# Mutating a nanobody against a nuclear transport factor 2 family protein

The nanobody covers a surface of helices, strands and loops on its target, a nuclear transport factor 2 family protein from Nitrobacteraceae. Arginines and acidic residues lie there alongside aromatic and aliphatic side chains. Every structure and effect on binding described here is a plausible computed estimate, not a measurement.

Target sequence: MTENIRALFDRWERVWHEGRFDLIPDCVGSHYIRHDERGDRTVTRDEYAAELHTVHQDRPGIRVVVYDHSFSTDRAWFRFAFVWPDPTTGEKRSRAGMQSYRIEGGKLAETWITMLNLGTAWADEPQISWTRRKT

Starting nanobody: QVQLQESGGGLVQAGGSLRLSCAASGSISITNYMGWYRQAPGKQRELLASINGFGSTQYADSVKDRFTISRDNAKNTVYLQINSLKPEDTAVYYCNSFFYMKLDEDDDYWGQGTQVTVSS

Numbering is sequential along each chain and follows no antibody scheme. Each step mutates the template, the best binder so far.

## Step 1: Y33M and E105V

In CDR1, Y33 rests against target R41 and hydrogen-bonds to target E51. In CDR3, E105 grazes target L118. With Y33M and E105V in place, the binder is predicted to underperform the template. Neither new residue holds a steady contact, and losing the tyrosine's interactions may be the cost.

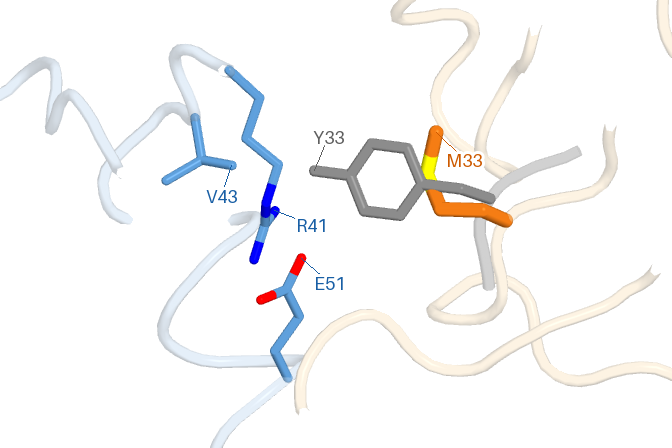
Y33M is shown with the old side chain gray, the new one orange, and target R41, V43 and E51 blue. Only one of the repeated predictions is pictured each time, with dashes for its possible hydrogen bonds; only those that persist from model to model count as bonds in the text.

## Step 2: T31K and F98D

T31 in CDR1 touches target A50 and E51 and hydrogen-bonds to target T54, while F98 in CDR3 meets target R38. For the T31K and F98D variant, predicted binding deteriorates sharply. The complex cannot be modelled reliably, so contacts offer no explanation.

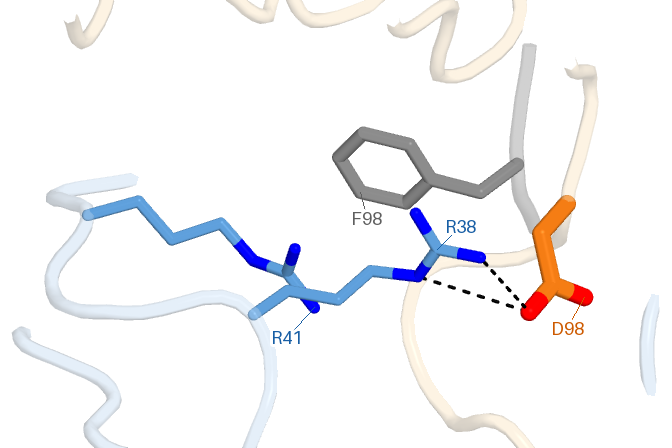
F98D is shown with target R38 and R41.

## Step 3: D108E

D108 in CDR3 forms a salt bridge with target R38. The prediction flags D108E as a possible affinity gain. Glutamate keeps the bridge, perhaps reaching it more comfortably with its extra methylene, and binder D104 gains a bridge to target R59. D108E enters the template.

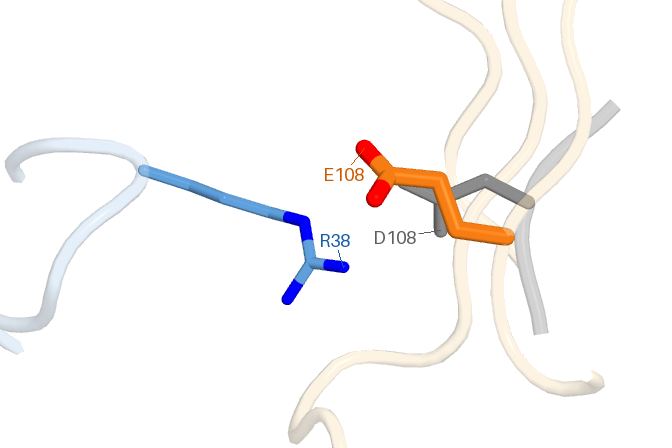
D108E is shown with target R38.

## Step 4: F54H and M101V

F54 in CDR2 lies against target E47 and A50, and M101 in CDR3 against target F82. As long as F54H and M101V are included, the binder is expected to fall far short of the template. No dependable placement emerges. Both mutations remove nonpolar surface, so either could be responsible.

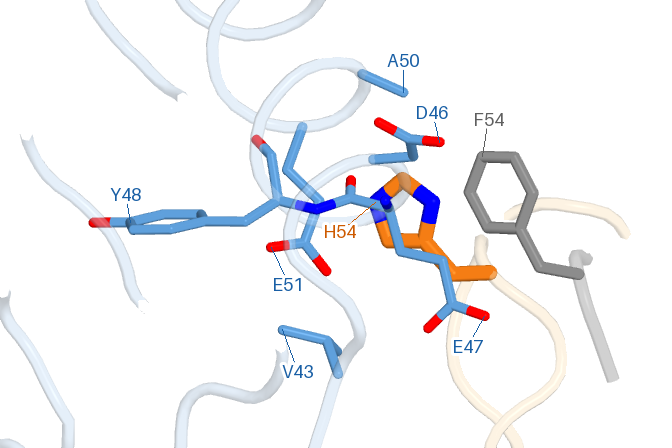
F54H is overlaid on the template's pose near target E47, A50 and E51.

## Step 5: Y33N

Here Y33N is examined, replacing the ring that leans on target R41. Predicted binding is diminished. Asparagine finds no lasting partner, probably because it is too small to cover the arginine as the ring does.

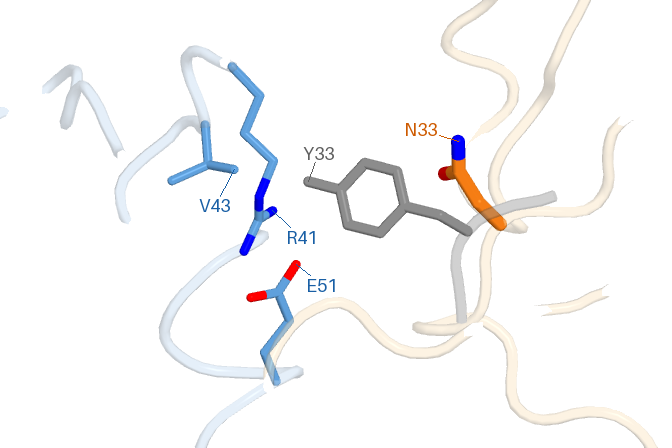
Y33N is shown with target R41, V43 and E51.

## Step 6: Y33D

Y33D exchanges the same ring beside target R41 for an acid. Per the model, it probably impairs recognition. Aspartate does touch the arginine and forms a salt bridge with it, which suggests that charge pairing cannot replace the tyrosine's broad face.

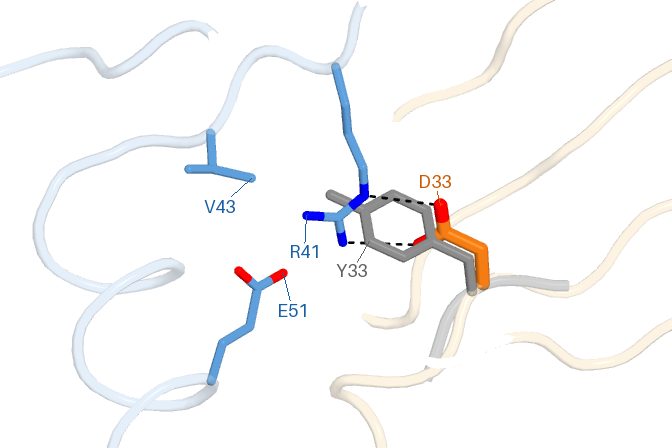
Y33D is shown with target R41, V43 and E51.

## Step 7: T31N and S56T

T31 sits against target A50 and E51 and hydrogen-bonds to target T54. S56 in CDR2 hydrogen-bonds to target E47. With T31N and S56T in place, the binder is predicted to underperform the template by a wide margin. Its position is too uncertain to reveal why.

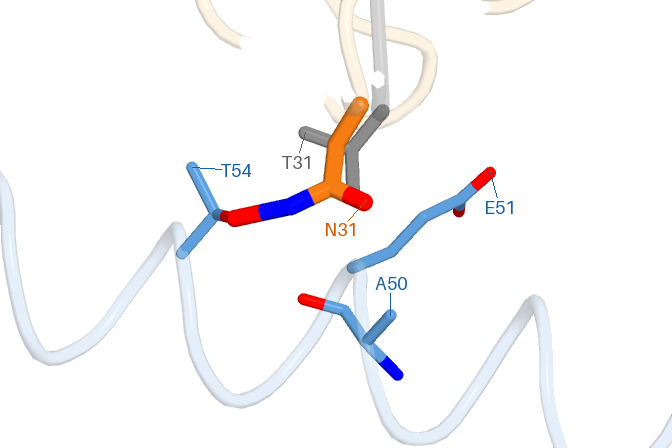
T31N is shown with target A50, E51 and T54.

## Step 8: K102W

K102 in CDR3 touches target R38 and makes a backbone hydrogen bond to target R95. For the K102W variant, modelled binding probably deteriorates. Tryptophan keeps that bond and settles against R95, but binder F98 loses target R41 and binder Y100 loses target R34. The bulky ring may disturb the loop.

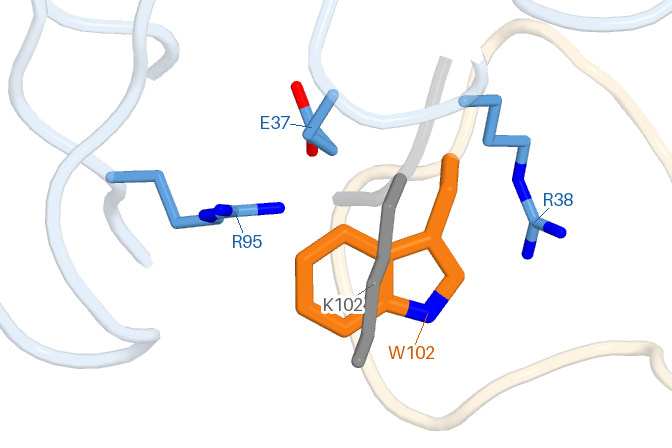
K102W is shown with target E37, R38 and R95.

## Step 9: S56D and Y100R

S56 hydrogen-bonds to target E47. Y100 in CDR3 contacts target R34, Y48 and E51, with a backbone hydrogen bond to target R41. The prediction flags S56D with Y100R as possibly neutral for affinity, and the template stays. The new arginine forms a salt bridge with target D36, but both new residues approach like charges, D56 at target E47 and R100 at target R41. Attraction and repulsion may cancel.

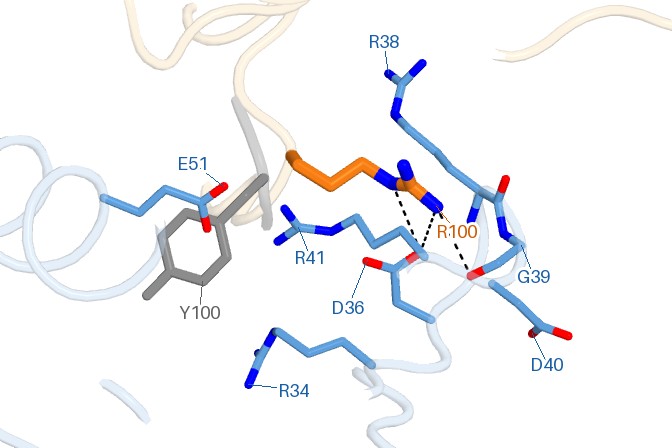
Y100R is shown with target R34, D36, R38 and R41.

## Step 10: Q58N and M101F

Q58 in CDR2 touches target D40 and R41 and hydrogen-bonds to the former's backbone, while M101 meets target F82. As long as Q58N and M101F are included, the binder is expected to outbind the template by far. N58 keeps the hydrogen bond, and F101 reaches target W16, E51, L52, V55 and F82. Filling this largely hydrophobic pocket is the likely benefit, although neither mutation is tested alone. Both enter the template.

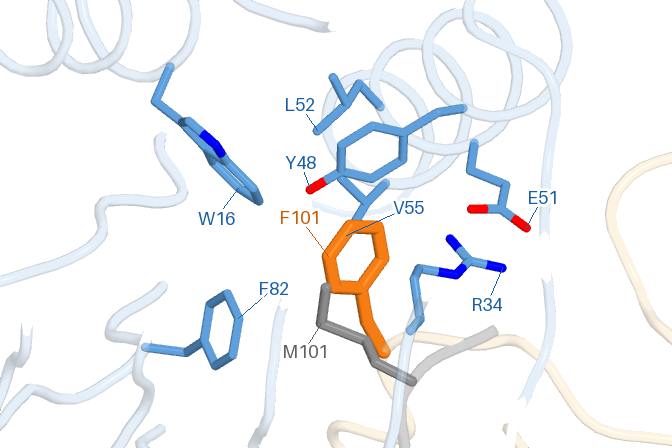
M101F is shown with target W16, E51, L52, V55 and F82.

## Step 11: D104E and D106S

Here D104E and D106S are examined in CDR3, where D104 forms a salt bridge with target R59 and D106 has no regular partner. Predicted binding is essentially unaffected, and neither is kept. E104 retains the bridge and hydrogen-bonds to target W84, a gain perhaps offset by nearing the negative charge of target D86. S106 only brushes target R59.

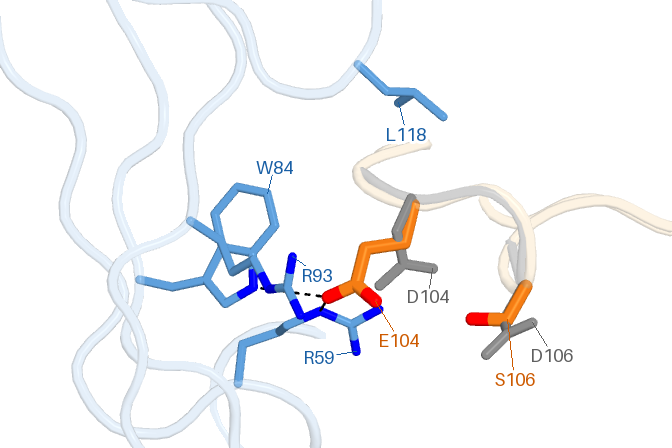
D104E and D106S are shown with target R59, W84, R93 and L118.

## Step 12: T31N and S56T

This pair returns on the current template, where T31 contacts target A50, E51 and T54, and S56 hydrogen-bonds to target E47. Per the model, T31N with S56T probably impairs recognition severely. Both positions keep their hydrogen bonds, so local contacts do not explain the loss. Elsewhere, binder Y33 and S50 lose hydrogen bonds to target R34 and R41 respectively, which may contribute.

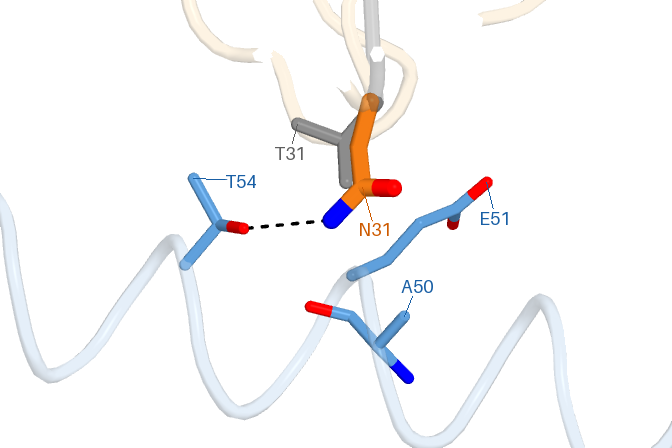
T31N is shown with target A50, E51 and T54.

## Step 13: F54N

F54 covers target E47 and A50 on a helix. With F54N in place, the binder is predicted to fall far behind the template. No convincing complex results. As with histidine in step 4, a smaller polar side chain seems a poor substitute for the phenyl ring.

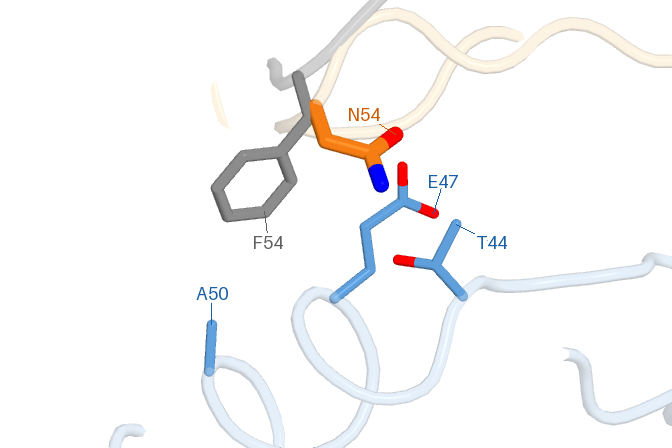
F54N is overlaid on the template's pose near target T44, E47 and A50.

## Step 14: T57A and D104E

T57 in CDR2 has no consistent contact, while D104 pairs with target R59. For the T57A and D104E variant, predicted binding persists about unchanged, and the template stays. A57 remains unengaged. E104 keeps its bridge and adds another to target R93 and a hydrogen bond to target W84, but binder L103 loses target R59, possibly evening the balance.

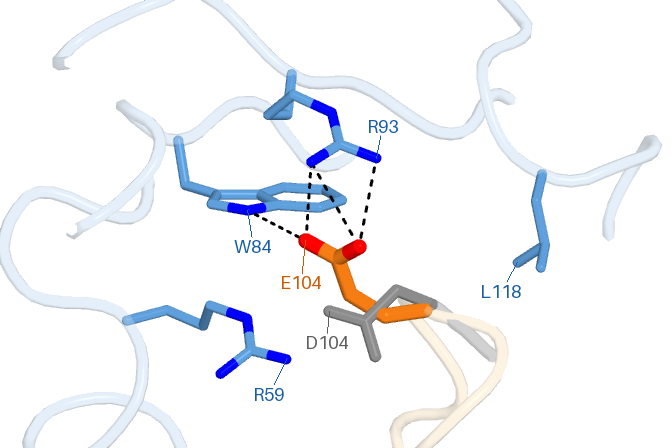
D104E is shown with target R59, W84, R93 and L118.

## Step 15: L103I

L103 in CDR3 nestles among target R59, F82 and W84. The prediction flags L103I as a possible affinity loss. Isoleucine keeps these neighbours and adds target V55 and I62, so the contacts do not account for the result. Branching closer to the backbone may strain the fit.

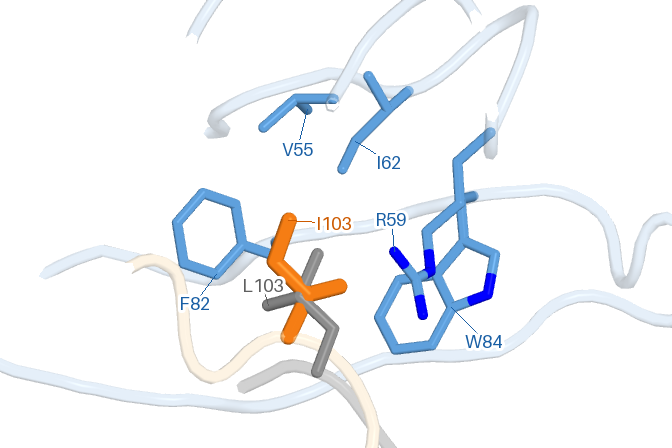
L103I is shown with target V55, R59, I62, F82 and W84.

## Step 16: Y100A and F101N

Y100 touches target R34, and F101 occupies the pocket around target W16 and F82. As long as Y100A and F101N are included, the binder is expected to trail the template badly. A100 makes a backbone hydrogen bond to target R41, and N101 hydrogen-bonds to target R34. These bonds probably cannot repay the loss of both rings.

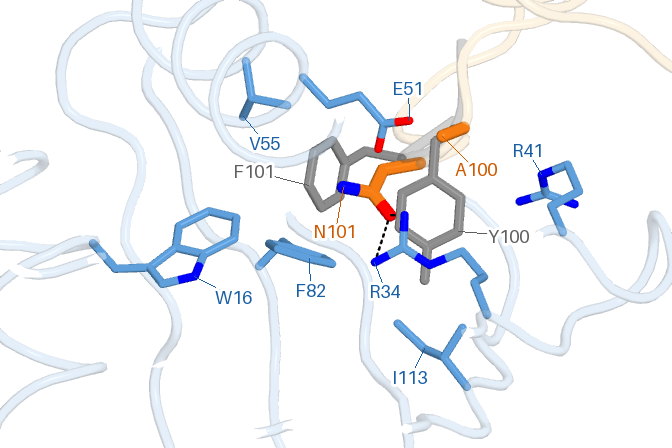
Y100A and F101N are shown with target W16, R34, R41 and F82.

## Step 17: K102G

Here K102G is examined. The lysine lies near the like charge of target R38 and makes a backbone hydrogen bond to target R95. Predicted binding is diminished by the mutation. Glycine keeps the bond and removes the repulsion, so the cost may lie in a more flexible loop.

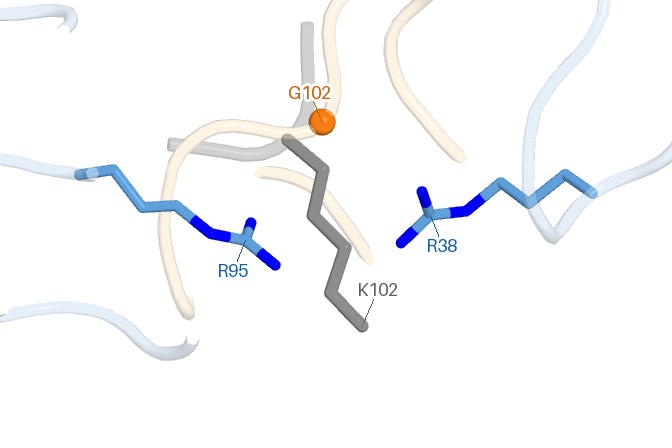
K102G is shown with target R38 and R95.

## Step 18: F101M and L103N

F101 and L103 share target F82, with the former also reaching target W16 and the latter target W84. Per the model, F101M with L103N probably impairs recognition greatly. The binder shifts, both positions lose target F82, and N103 hydrogen-bonds to target E37 and R38 instead. The pair seems to loosen the loop's hydrophobic anchor.

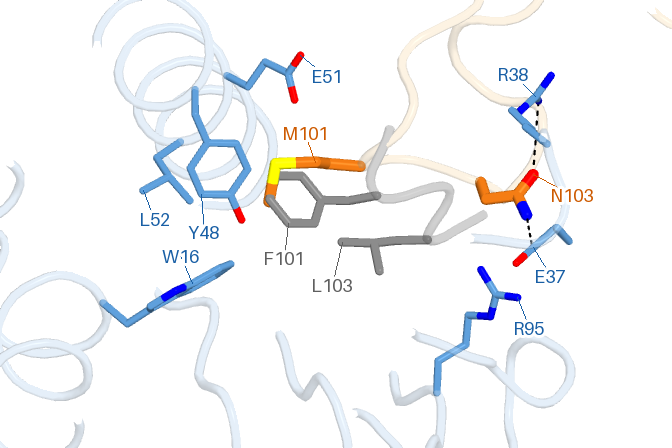
F101M and L103N are shown with target W16, E37, R38, L52 and R95.

## The design with Q58N, M101F and D108E

The best design carries Q58N, M101F and D108E. It is predicted to bind far better than the starting nanobody, with a confidently modelled interface.

Final sequence: QVQLQESGGGLVQAGGSLRLSCAASGSISITNYMGWYRQAPGKQRELLASINGFGSTNYADSVKDRFTISRDNAKNTVYLQINSLKPEDTAVYYCNSFFYFKLDEDDEYWGQGTQVTVSS

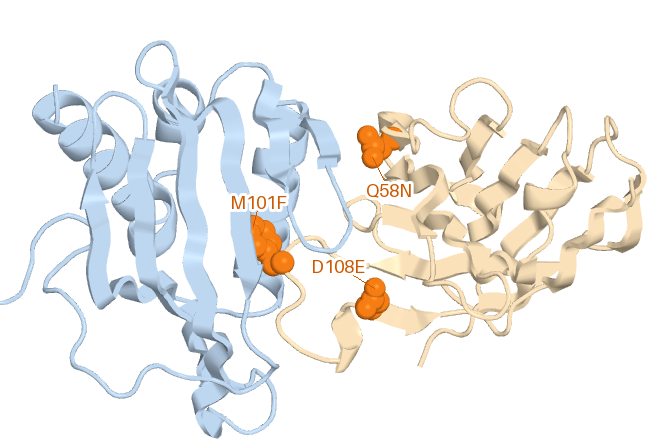
The final complex is shown with the target pale blue, the binder pale orange, and the Q58N, M101F and D108E side chains as orange spheres.

The predictions favor a hydrophobic anchor in CDR3: phenylalanine at 101 among target W16, L52, V55 and F82, and leucine at 103 against target F82 and W84. Around it, binder acids meet target arginines, with D104 and D107 pairing with R59, and E108, preferred over aspartate, with R38.

They also favor keeping aromatic rings at binder 33 and 54, with tyrosine against target R41 and phenylalanine against target E47 and A50. Binder T31, S56, N58 and F98 add hydrogen bonds and packing, although the evidence for them comes only from paired mutations.

The changes to avoid are smaller polar residues at the aromatic and hydrophobic anchors, isoleucine at 103, glycine or tryptophan at 102, and T31N combined with S56T. On this surface, the predictions favor preserving a well-fitted nonpolar side chain over trading it for a new hydrogen bond or salt bridge.